# Side-chain choices for a nanobody against a Nocardia NTF2 family protein

How can a binder cover an oily surface without stranding the polar groups scattered through it? That is the problem posed by this site on a nuclear transport factor 2 (NTF2) family protein from Nocardia, where aromatic and aliphatic side chains on strands and a helix lie beside polar loops. All structures and changes in binding described here are computed, not measured.

Target sequence, possibly one domain of the protein: SELGFSTRAVHAGFDPEGRGHRGRDAIAAFWDKAIAATESIEFLFGDSFACGSEVAFTGLIRSTLGGHVIDAEGVFTYRVDEAGKIAALRAYWEVDRAMKTARPA

Starting nanobody (VHH): QVQLQESGGGLVQAGGSLRLSCAASGTTVSNKVSGWYRQAPGKEREFVAAIFIADLTVYADSVKGRFTISRDNAKNTVYLQMNSLKPEDTAVYYCAVSRFPFNIDDEYDYWGQGTQVTVSS

Computed backbone of the complex, before any changes:
């Protein structure tokens, strides 16, 4: 596919145990599972910045699953290659902090 | 229900210009990835341009310097300005929008129906 992640993409930080994922297939499998486990995922933005092919933004990922809402506040970065694919994607957030936000939807 | 409606295609002489529009409803284009793709008869769909958050833009080599992707958040619309058009730009052009600020899977979540661009010599 011409979409999504490059074949050599690096993906880190979204797994609560800190495990990274390398390569398009592994990253796609992670997101397929994450999407299937949630009722919705949305991003609520603070500030964003771009320099060259890289982006950083602050905010939170709001996930709704099992009738509950969880806000994962953090810093998120990605780099885009010349073909418009994600070459690196990272999230910096704290699991315990996010879990304390859990509330009924 | 998410819908993407392309417009602005048509017939143009080589060297001419066209501006494509992709009006979105049921989703917002702000803070998400939007892209333009094209497919000529008998060929695979190919990347043209994408716009990411903070207006980071990326272009296929074949269109750099001639095409400009942009976004109007107030009108919930993505544009592709195409200048110095060549016969090889002839294709159906599709807009695509992701649900997220980055492309997280092998496919965009939403695609338009396409608009024909034909460049004659």
């Amino acid at each position: 596919s011409e979409l999504g992640f490059s074949t050599r993409a690096v993906h880190a930080g979204f797994d609560p145990e800190g495990r990274g994922h390398r390569g398009r297939d592994a990253i796609a499998a992670f997101w397929d599972k994450a999407i299937a486990a949630t009722e919705s995922i949305e991003f609520l933005f603070g500030d964003s910045f771009a320099c060259g092919s890289e982006v950083a933004f602050t905010g939170l990922i709001r996930s709704t699953l099992g009738g509950h809402v969880i806000d994962a506040e953090g810093v998120f970065t990605y780099r885009v290659d010349e073909a418009g694919k994600i070459a690196a994607l990272r999230a910096y957030w704290e699991v315990d902090r996010a879990m304390k936000t859990a509330r009924p939807a | 229900q998410v819908q993407l409606q392309e417009s602005g295609g048509g017939l143009v002489q080589a060297g001419g210009s066209l501006r494509l529009s992709c009006a979105a409803s049921g989703t917002t284009v702000s803070n998400k990835v939007s892209g333009w793709y094209r497919q000529a008869p008998g060929k695979e769909r190919e990347f043209v341009a994408a716009i990411f958050i903070a207006d980071l833009t990326v272009y296929a080599d074949s269109v750099k310097g001639r095409f400009t992707i942009s976004r109007d958040n107030a009108k919930n619309t993505v544009y592709l300005q195409m200048n110095s058009l060549k016969p090889e730009d002839t294709a159906v052009y599709y807009c695509a929008v992701s649900r997220f600020p980055f492309n997280i899977d092998d496919e965009y979540d939403y695609w338009g129906q396409g608009t024909q661009v034909t460049v004659s010599s």

Numbering runs sequentially along each chain rather than by an antibody scheme. Substitutions are always in the binder, and each candidate is made from, and compared with, the best design so far.

## A54G

Problem: Is A54G predicted to strengthen binding to the target?

Solution: No, predicted binding gets weaker. In CDR2, the binder's A54 rests against target strand residues S48 and F49, whereas glycine only grazes target S48 and A50. The binder's I53 also loses target V55. Removing the methyl group probably costs both packing and loop rigidity. Alanine stays.

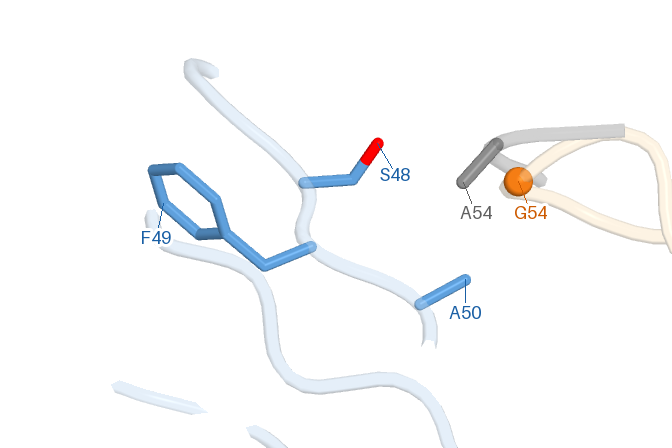
A54G beside target S48, F49 and A50, with the old side chain gray, the new one orange and target residues blue. Each close-up shows one of several predicted models, with close polar atoms joined by dashes; the text goes by what most predictions agree on, which may be fewer bonds.

## L56F/F100L

Problem: Would L56F/F100L be a stronger or a weaker candidate in the model?

Solution: Weaker, it seems. In CDR2, F56 keeps leucine's contacts with target S53, V55 and V80 and adds Y78, but the binder's A54 loses target S48 and F49. In CDR3, L100 trades target I41 and F43 for I35. Either change could be responsible, and neither is kept.

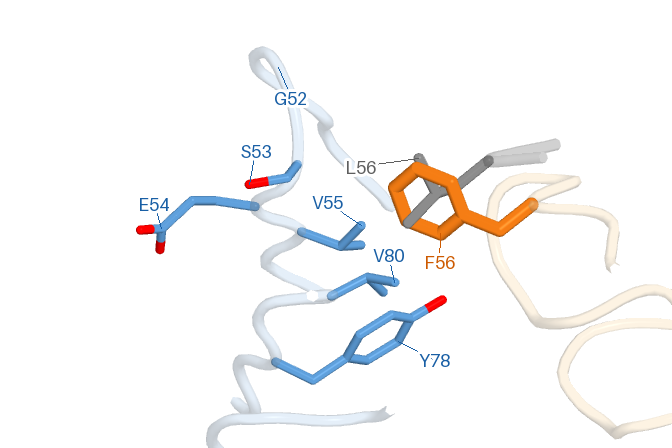
L56F with target S53, V55, Y78 and V80.

## I53L/N103P

Problem: Is I53L/N103P expected to be affinity-enhancing or affinity-reducing?

Solution: It is expected to be enhancing. In CDR2, L53 keeps target V55, F57 and the backbone hydrogen bond to Y78, while exchanging packing on F45 and Y78 for S48. In CDR3, P103 meets target L3 and I86, where asparagine met G4. Proline may suit these nonpolar neighbors and stiffen the loop, though credit cannot be divided. Both substitutions are carried forward.

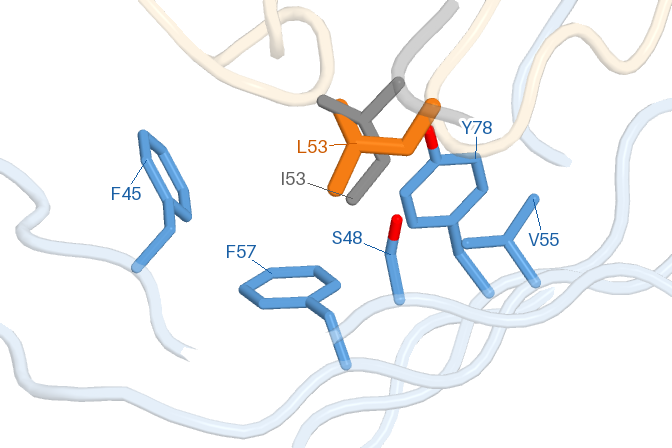
I53L with target F45, S48, V55, F57 and Y78.

## F52L/P103L

Problem: Will the modelled target be bound less tightly after F52L/P103L?

Solution: Yes, less tightly, by prediction. The binder's F52, in CDR2, covers target Y78, V80 and G84, but leucine merely brushes target L3. L103 keeps target L3 and loses I86. The pose shifts, and the binder's L53 loses its hydrogen bond to target Y78. A new salt bridge from binder K32 to target E42 apparently cannot compensate. The pair is dropped.

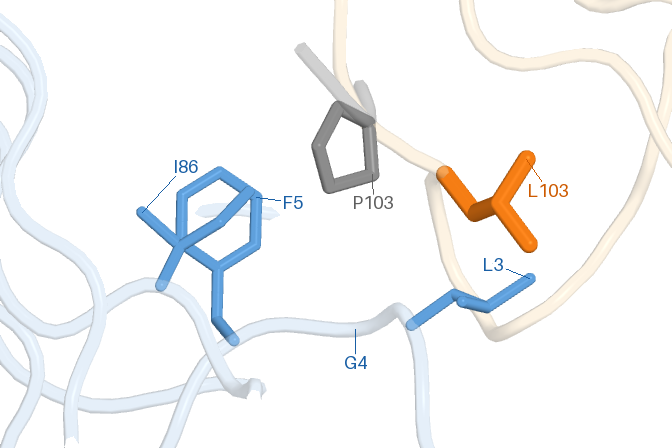
P103L with target L3, G4, F5 and I86.

## F52R/Y108K

Problem: Does F52R/Y108K disrupt the predicted association with the target?

Solution: Yes, the modelled association is weakened. R52 hydrogen-bonds to the backbone of target G84 and touches L3, but abandons Y78 and V80. In CDR3, K108 leaves target L3 for W31, I35 and a salt bridge with D32. The binder repositions, and its L53 loses the bond to target Y78. The new polar contacts seem a poor trade, and neither substitution is kept.

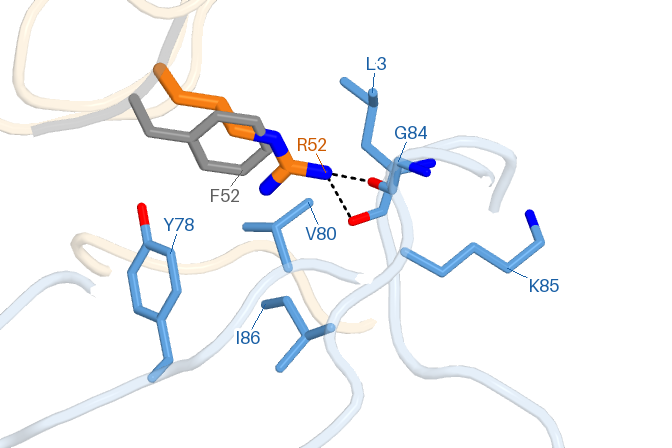
F52R with target L3, Y78, V80 and G84.

## F52L/L56W

Problem: Tell me whether F52L/L56W leaves predicted binding better or worse than in the best design so far.

Solution: Worse. L52 hardly reaches target Y78, and W56, despite its size, keeps target S53 and V80 but loses V55. As the binder shifts, its L53 and A54 both leave target S48. Lost ring packing at 52 and excess bulk at 56 are both plausible causes. The pair is set aside.

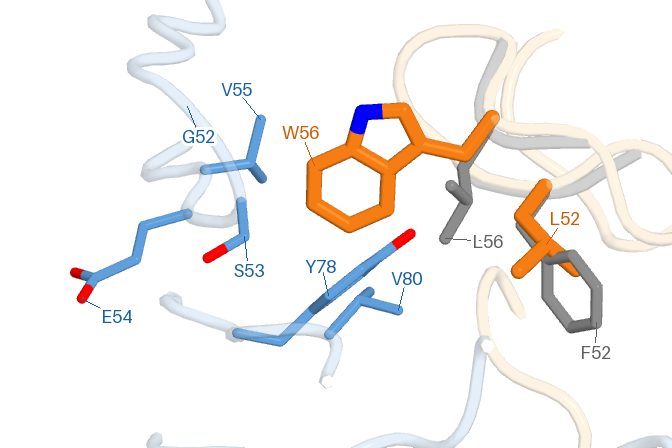
L56W and F52L with target S53, V55, Y78 and V80, the old binder laid onto the new pose.

## L53P/P103A

Problem: Does L53P/P103A strengthen binding in the model?

Solution: No, predicted binding gets far weaker. P53 touches only target Y78, giving up S48, V55, F57 and the backbone hydrogen bond. Proline is short and has no backbone NH to donate, which may explain this. A103 also loses target L3 and I86, so two nonpolar patches are uncovered at once. Both changes are discarded.

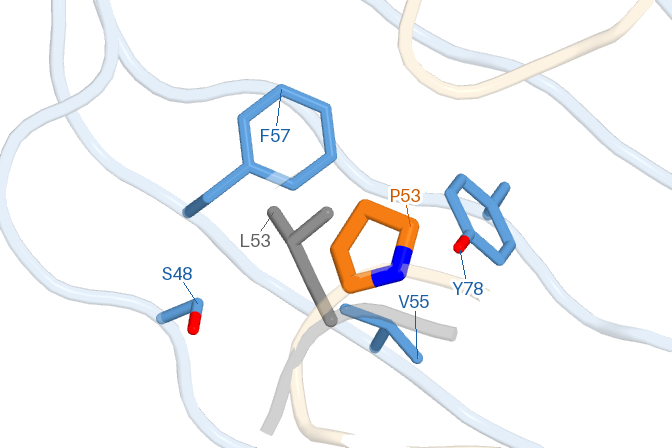
L53P with target S48, V55, F57 and Y78.

## S98Y/D106E

Problem: Would S98Y/D106E be a stronger or a weaker candidate for binding the target?

Solution: Neither; it seems equivalent in the model. Both positions lie in CDR3. S98 only skims target L3, and tyrosine finds no lasting partner. E106 preserves aspartate's salt bridge with target R24 but loses the hydrogen bonds to target S1, E2 and L3, at little apparent cost. Neither is adopted.

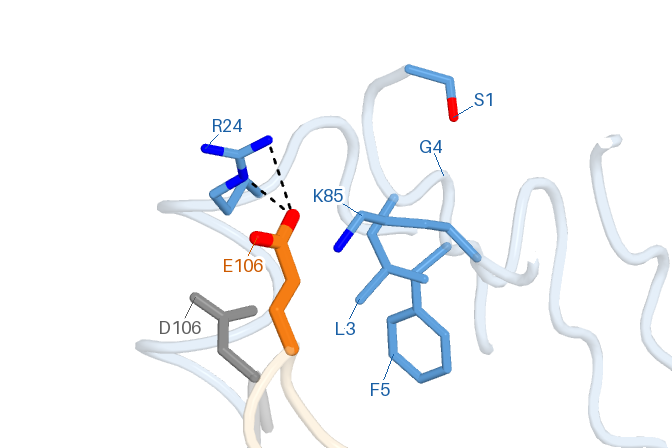
D106E with target S1, L3 and R24.

## P101W

Problem: Is P101W expected to enhance or reduce affinity?

Solution: It is expected to reduce it. In CDR3, P101 nestles against target F43, F45 and F57, with its backbone hydrogen-bonded to Y78. Tryptophan touches all four but loses that bond. The binder's L53 also loses target S48 and V55, and its F102 loses target F43. The large ring probably crowds its neighbors, so proline stays.

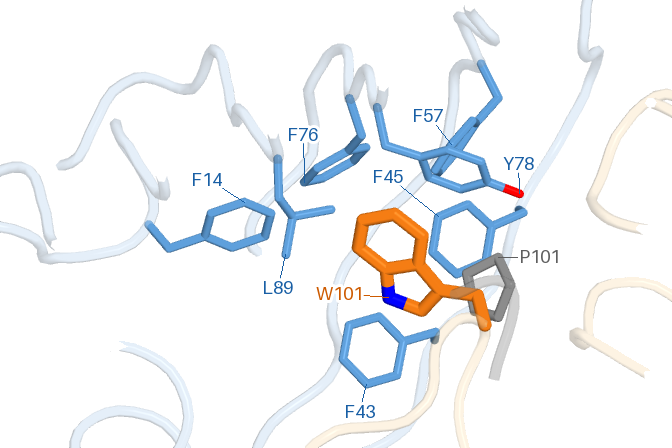
P101W among target F43, F45, F57 and Y78.

## D106E

Problem: Will the target be bound less tightly after D106E alone?

Solution: No, about equally tightly, the model predicts. Glutamate keeps the salt bridge to target R24 and backbone bonds to target S1, E2 and L3. It adds packing on R24 but approaches the like charge of target D25, effects that may cancel. Either acid seems acceptable, and aspartate remains.

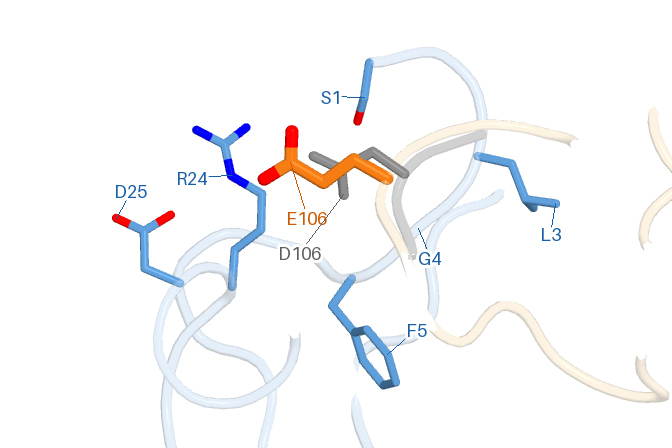
D106E with target S1, L3, R24 and D25.

## D105N

Problem: Does D105N disrupt the binder's modelled association with the target?

Solution: No, association is predicted to be promoted. In CDR3, D105 makes only glancing contact with target L3, G4 and F5. Asparagine settles against A28 and W31 on the target's helix, and the binder's A54 gains a backbone hydrogen bond to target S48. A neutral amide is probably easier to place against a nonpolar surface than a charged carboxylate. D105N is carried forward.

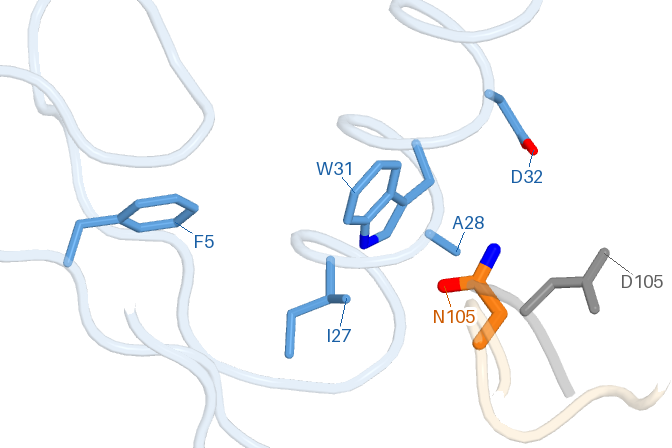
D105N with target F5, A28 and W31.

## F52S/Y59M

Problem: Does F52S/Y59M leave predicted binding better or worse?

Solution: Far worse. S52 hydrogen-bonds to target Y78 but forfeits the ring's packing on Y78, V80 and G84. Also in CDR2, Y59 scarcely touches target E82, and methionine has no consistent contact. The binder's N105 loses target W31 too. The missing ring is the likelier cause, although it is not tested alone. The pair is dropped.

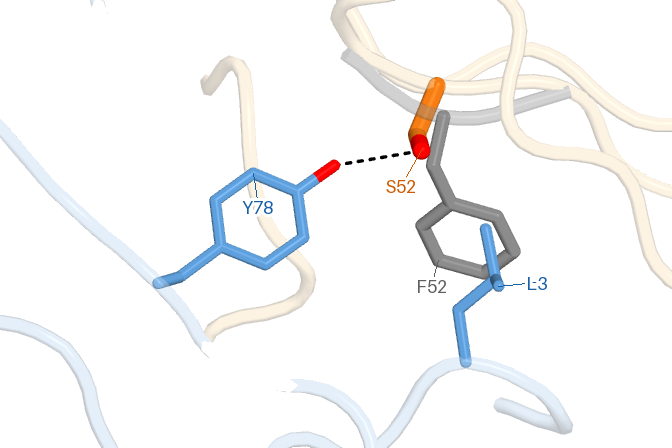
F52S with target L3 and Y78, the old binder laid onto the new pose.

## L56R

Problem: Is L56R predicted to strengthen binding?

Solution: No, predicted binding gets much weaker. Leucine lies against target S53 and V55. Arginine leaves both, touching target Y78 and hydrogen-bonding to the backbone of target G52. The binder's framework residue F47 also loses target A83 and G84. A long, charged side chain seems ill suited to this spot, so leucine stays.

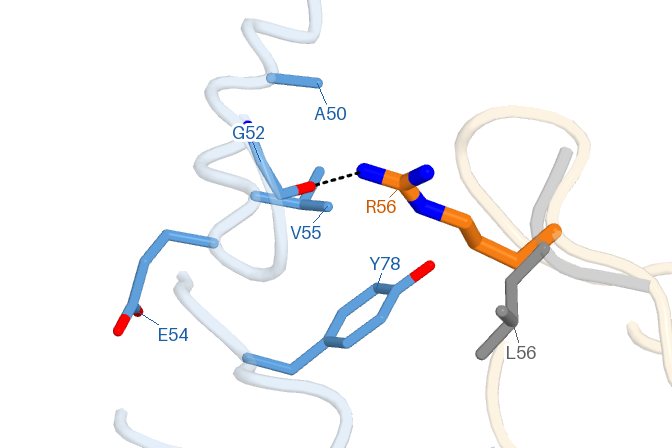
L56R with target G52, V55 and Y78, the old binder laid onto the new pose.

## L53F

Problem: Would the L53F variant be a stronger or a weaker candidate in the model?

Solution: Far weaker, it seems. Phenylalanine keeps target S48, F57 and the bond to Y78, and it gains packing on F45 and Y78 while losing V55. Next door, the binder's A54 loses target A50 and its hydrogen bond to S48. The rigid ring may displace the loop, though the contacts only partly explain so large a drop. Leucine is retained.

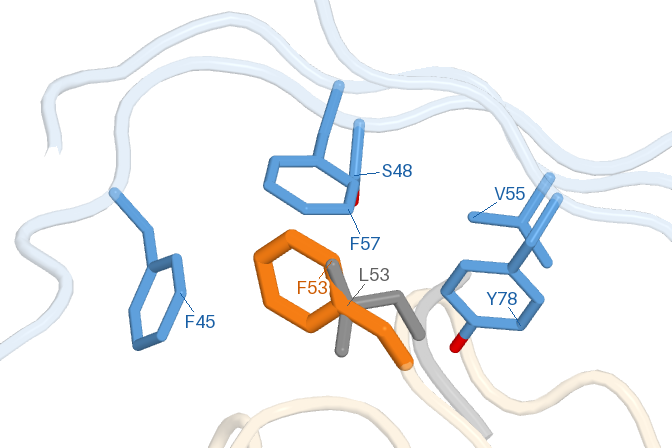
L53F with target F45, S48, V55, F57 and Y78.

## F52Y/R99K

Problem: Is F52Y/R99K expected to be affinity-enhancing or affinity-reducing?

Solution: Enhancing is the expectation. Y52 preserves the ring's contacts with target Y78, V80 and G84 and adds a hydrogen bond to the G84 backbone. In CDR3, R99 only brushes target I41, and lysine has no steady partner. The gain comes even though binder F100 and F102 lose target F43. Tyrosine's hydroxyl is a plausible cause, but it is not isolated from R99K. Both are carried forward.

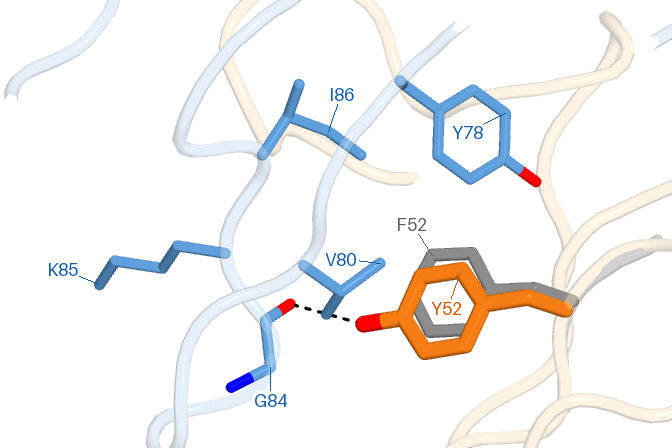
F52Y with target Y78, V80 and G84.

## A54F

Problem: Will the modelled target be bound less tightly after A54F?

Solution: Yes, far less tightly, by prediction. Alanine fits against target S48, F49 and A50, with a backbone bond to S48. Phenylalanine loses that bond and reaches target F45, V55 and F57, which the binder's L53 already covers. The pose moves, L53 loses target S48 and V55, and binder P101 loses target F57. The ring seems to compete with its own neighbors. Alanine stays.

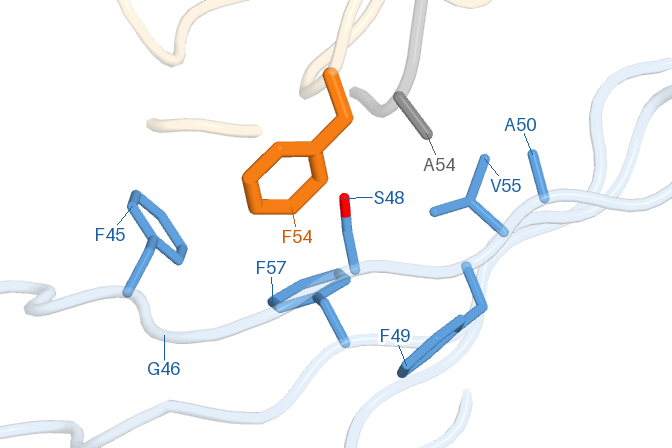
A54F with target F45, S48, F49, A50, V55 and F57.

## F100V/I104W

Problem: Does F100V/I104W disrupt the predicted association?

Solution: Yes, the modelled association is severely weakened. V100 loses target I41 and finds no replacement, probably because it is too short. In CDR3, W104 keeps isoleucine's contact with target W31 and adds a backbone hydrogen bond to it, while the binder's D106 loses its bond to the backbone of target I86. The two effects cannot be separated, and neither substitution is kept.

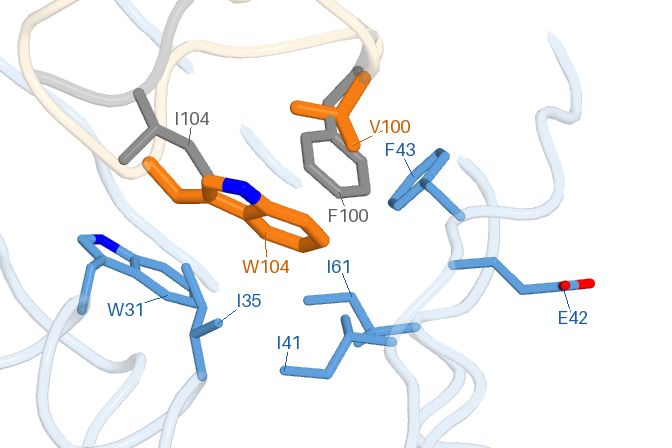
I104W and F100V with target W31, I35, I41 and F43.

## Y52W/L53Q

Problem: Tell me whether Y52W/L53Q leaves predicted binding better or worse than in the best design so far.

Solution: Worse. W52 keeps target Y78 and V80 and reaches I86, but loses G84 and its hydrogen bond. Q53 holds target F57 and bonds to Y78, yet gives up F45, S48 and V55, a patch that probably disfavors a polar amide. The binder's P101 also loses its bond to target Y78. The pair is not adopted.

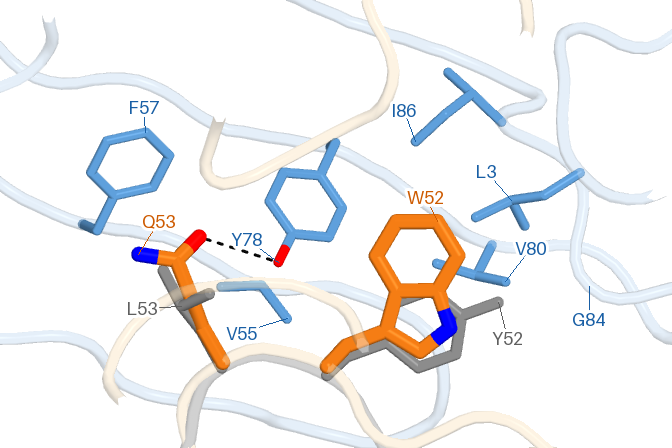
L53Q and Y52W with target V55, F57, Y78, V80 and G84.

## N31H

Problem: Does N31H strengthen binding in the model?

Solution: No, predicted binding stays about the same. In CDR1, histidine leans on target F45 just as asparagine does. Elsewhere, binder L53 loses target V55 and binder D61 nears the like charge of target E82, with little net effect. Asparagine remains.

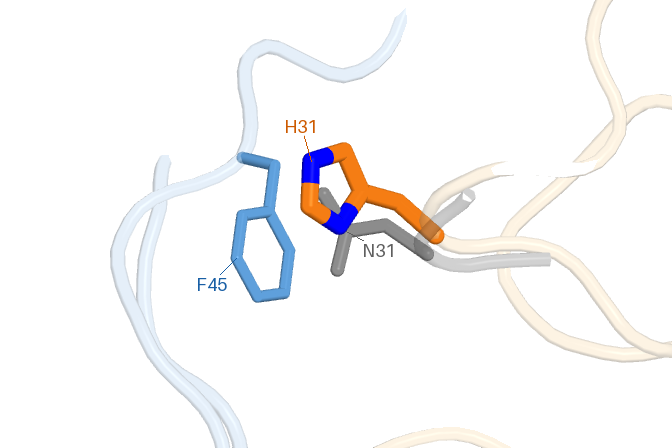
N31H beside target F45.

## The resulting design

The best design overall carries F52Y/I53L/R99K/N103P/D105N. It is predicted to bind far better than the starting nanobody, and its interface is modelled with confidence.

Final sequence: QVQLQESGGGLVQAGGSLRLSCAASGTTVSNKVSGWYRQAPGKEREFVAAIYLADLTVYADSVKGRFTISRDNAKNTVYLQMNSLKPEDTAVYYCAVSKFPFPINDEYDYWGQGTQVTVSS

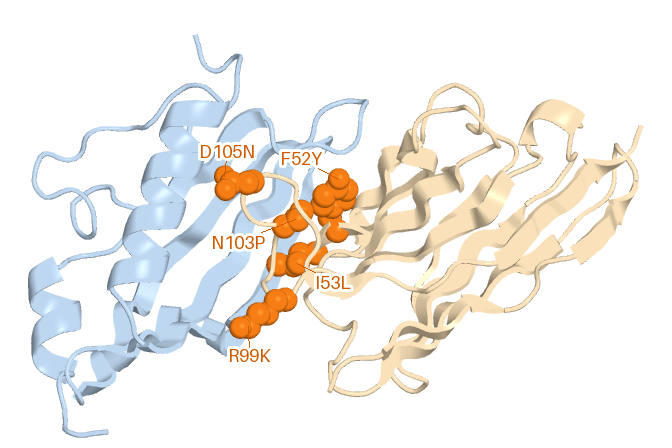
The whole final complex, with the target pale blue, the binder pale orange and side chains that differ from the start as orange spheres.

## What this target wants from a binder

The predictions favor closely fitted side chains in CDR2 and CDR3. In CDR2, they favor tyrosine at 52, covering target Y78 and V80 while bonding to G84; leucine at 53, against target F45, V55 and F57; alanine at 54, beside target S48; and leucine at 56, on target S53 and V55. Framework F47 covers target A83 and G84.

In CDR3, the favored design places F100 on target I41, P101 on target F43 and F57, and F102 on target W31, Y78 and L89. It has proline at 103, then I104 and a neutral amide at 105 against target W31. Either acid is tolerated at 106, as is histidine at 31 in CDR1. Support for the choices at 52, 100, 103 and 104 comes only from paired substitutions, and F47 and F102 are never varied.

The predictions disfavor large rings at 53, 54 and 101, glycine at 54, arginine at 56, and candidates that remove the ring at 52 or 100. A new hydrogen bond or salt bridge seems most useful when it leaves both the nonpolar packing and the backbone bonds to target Y78 and S48 intact.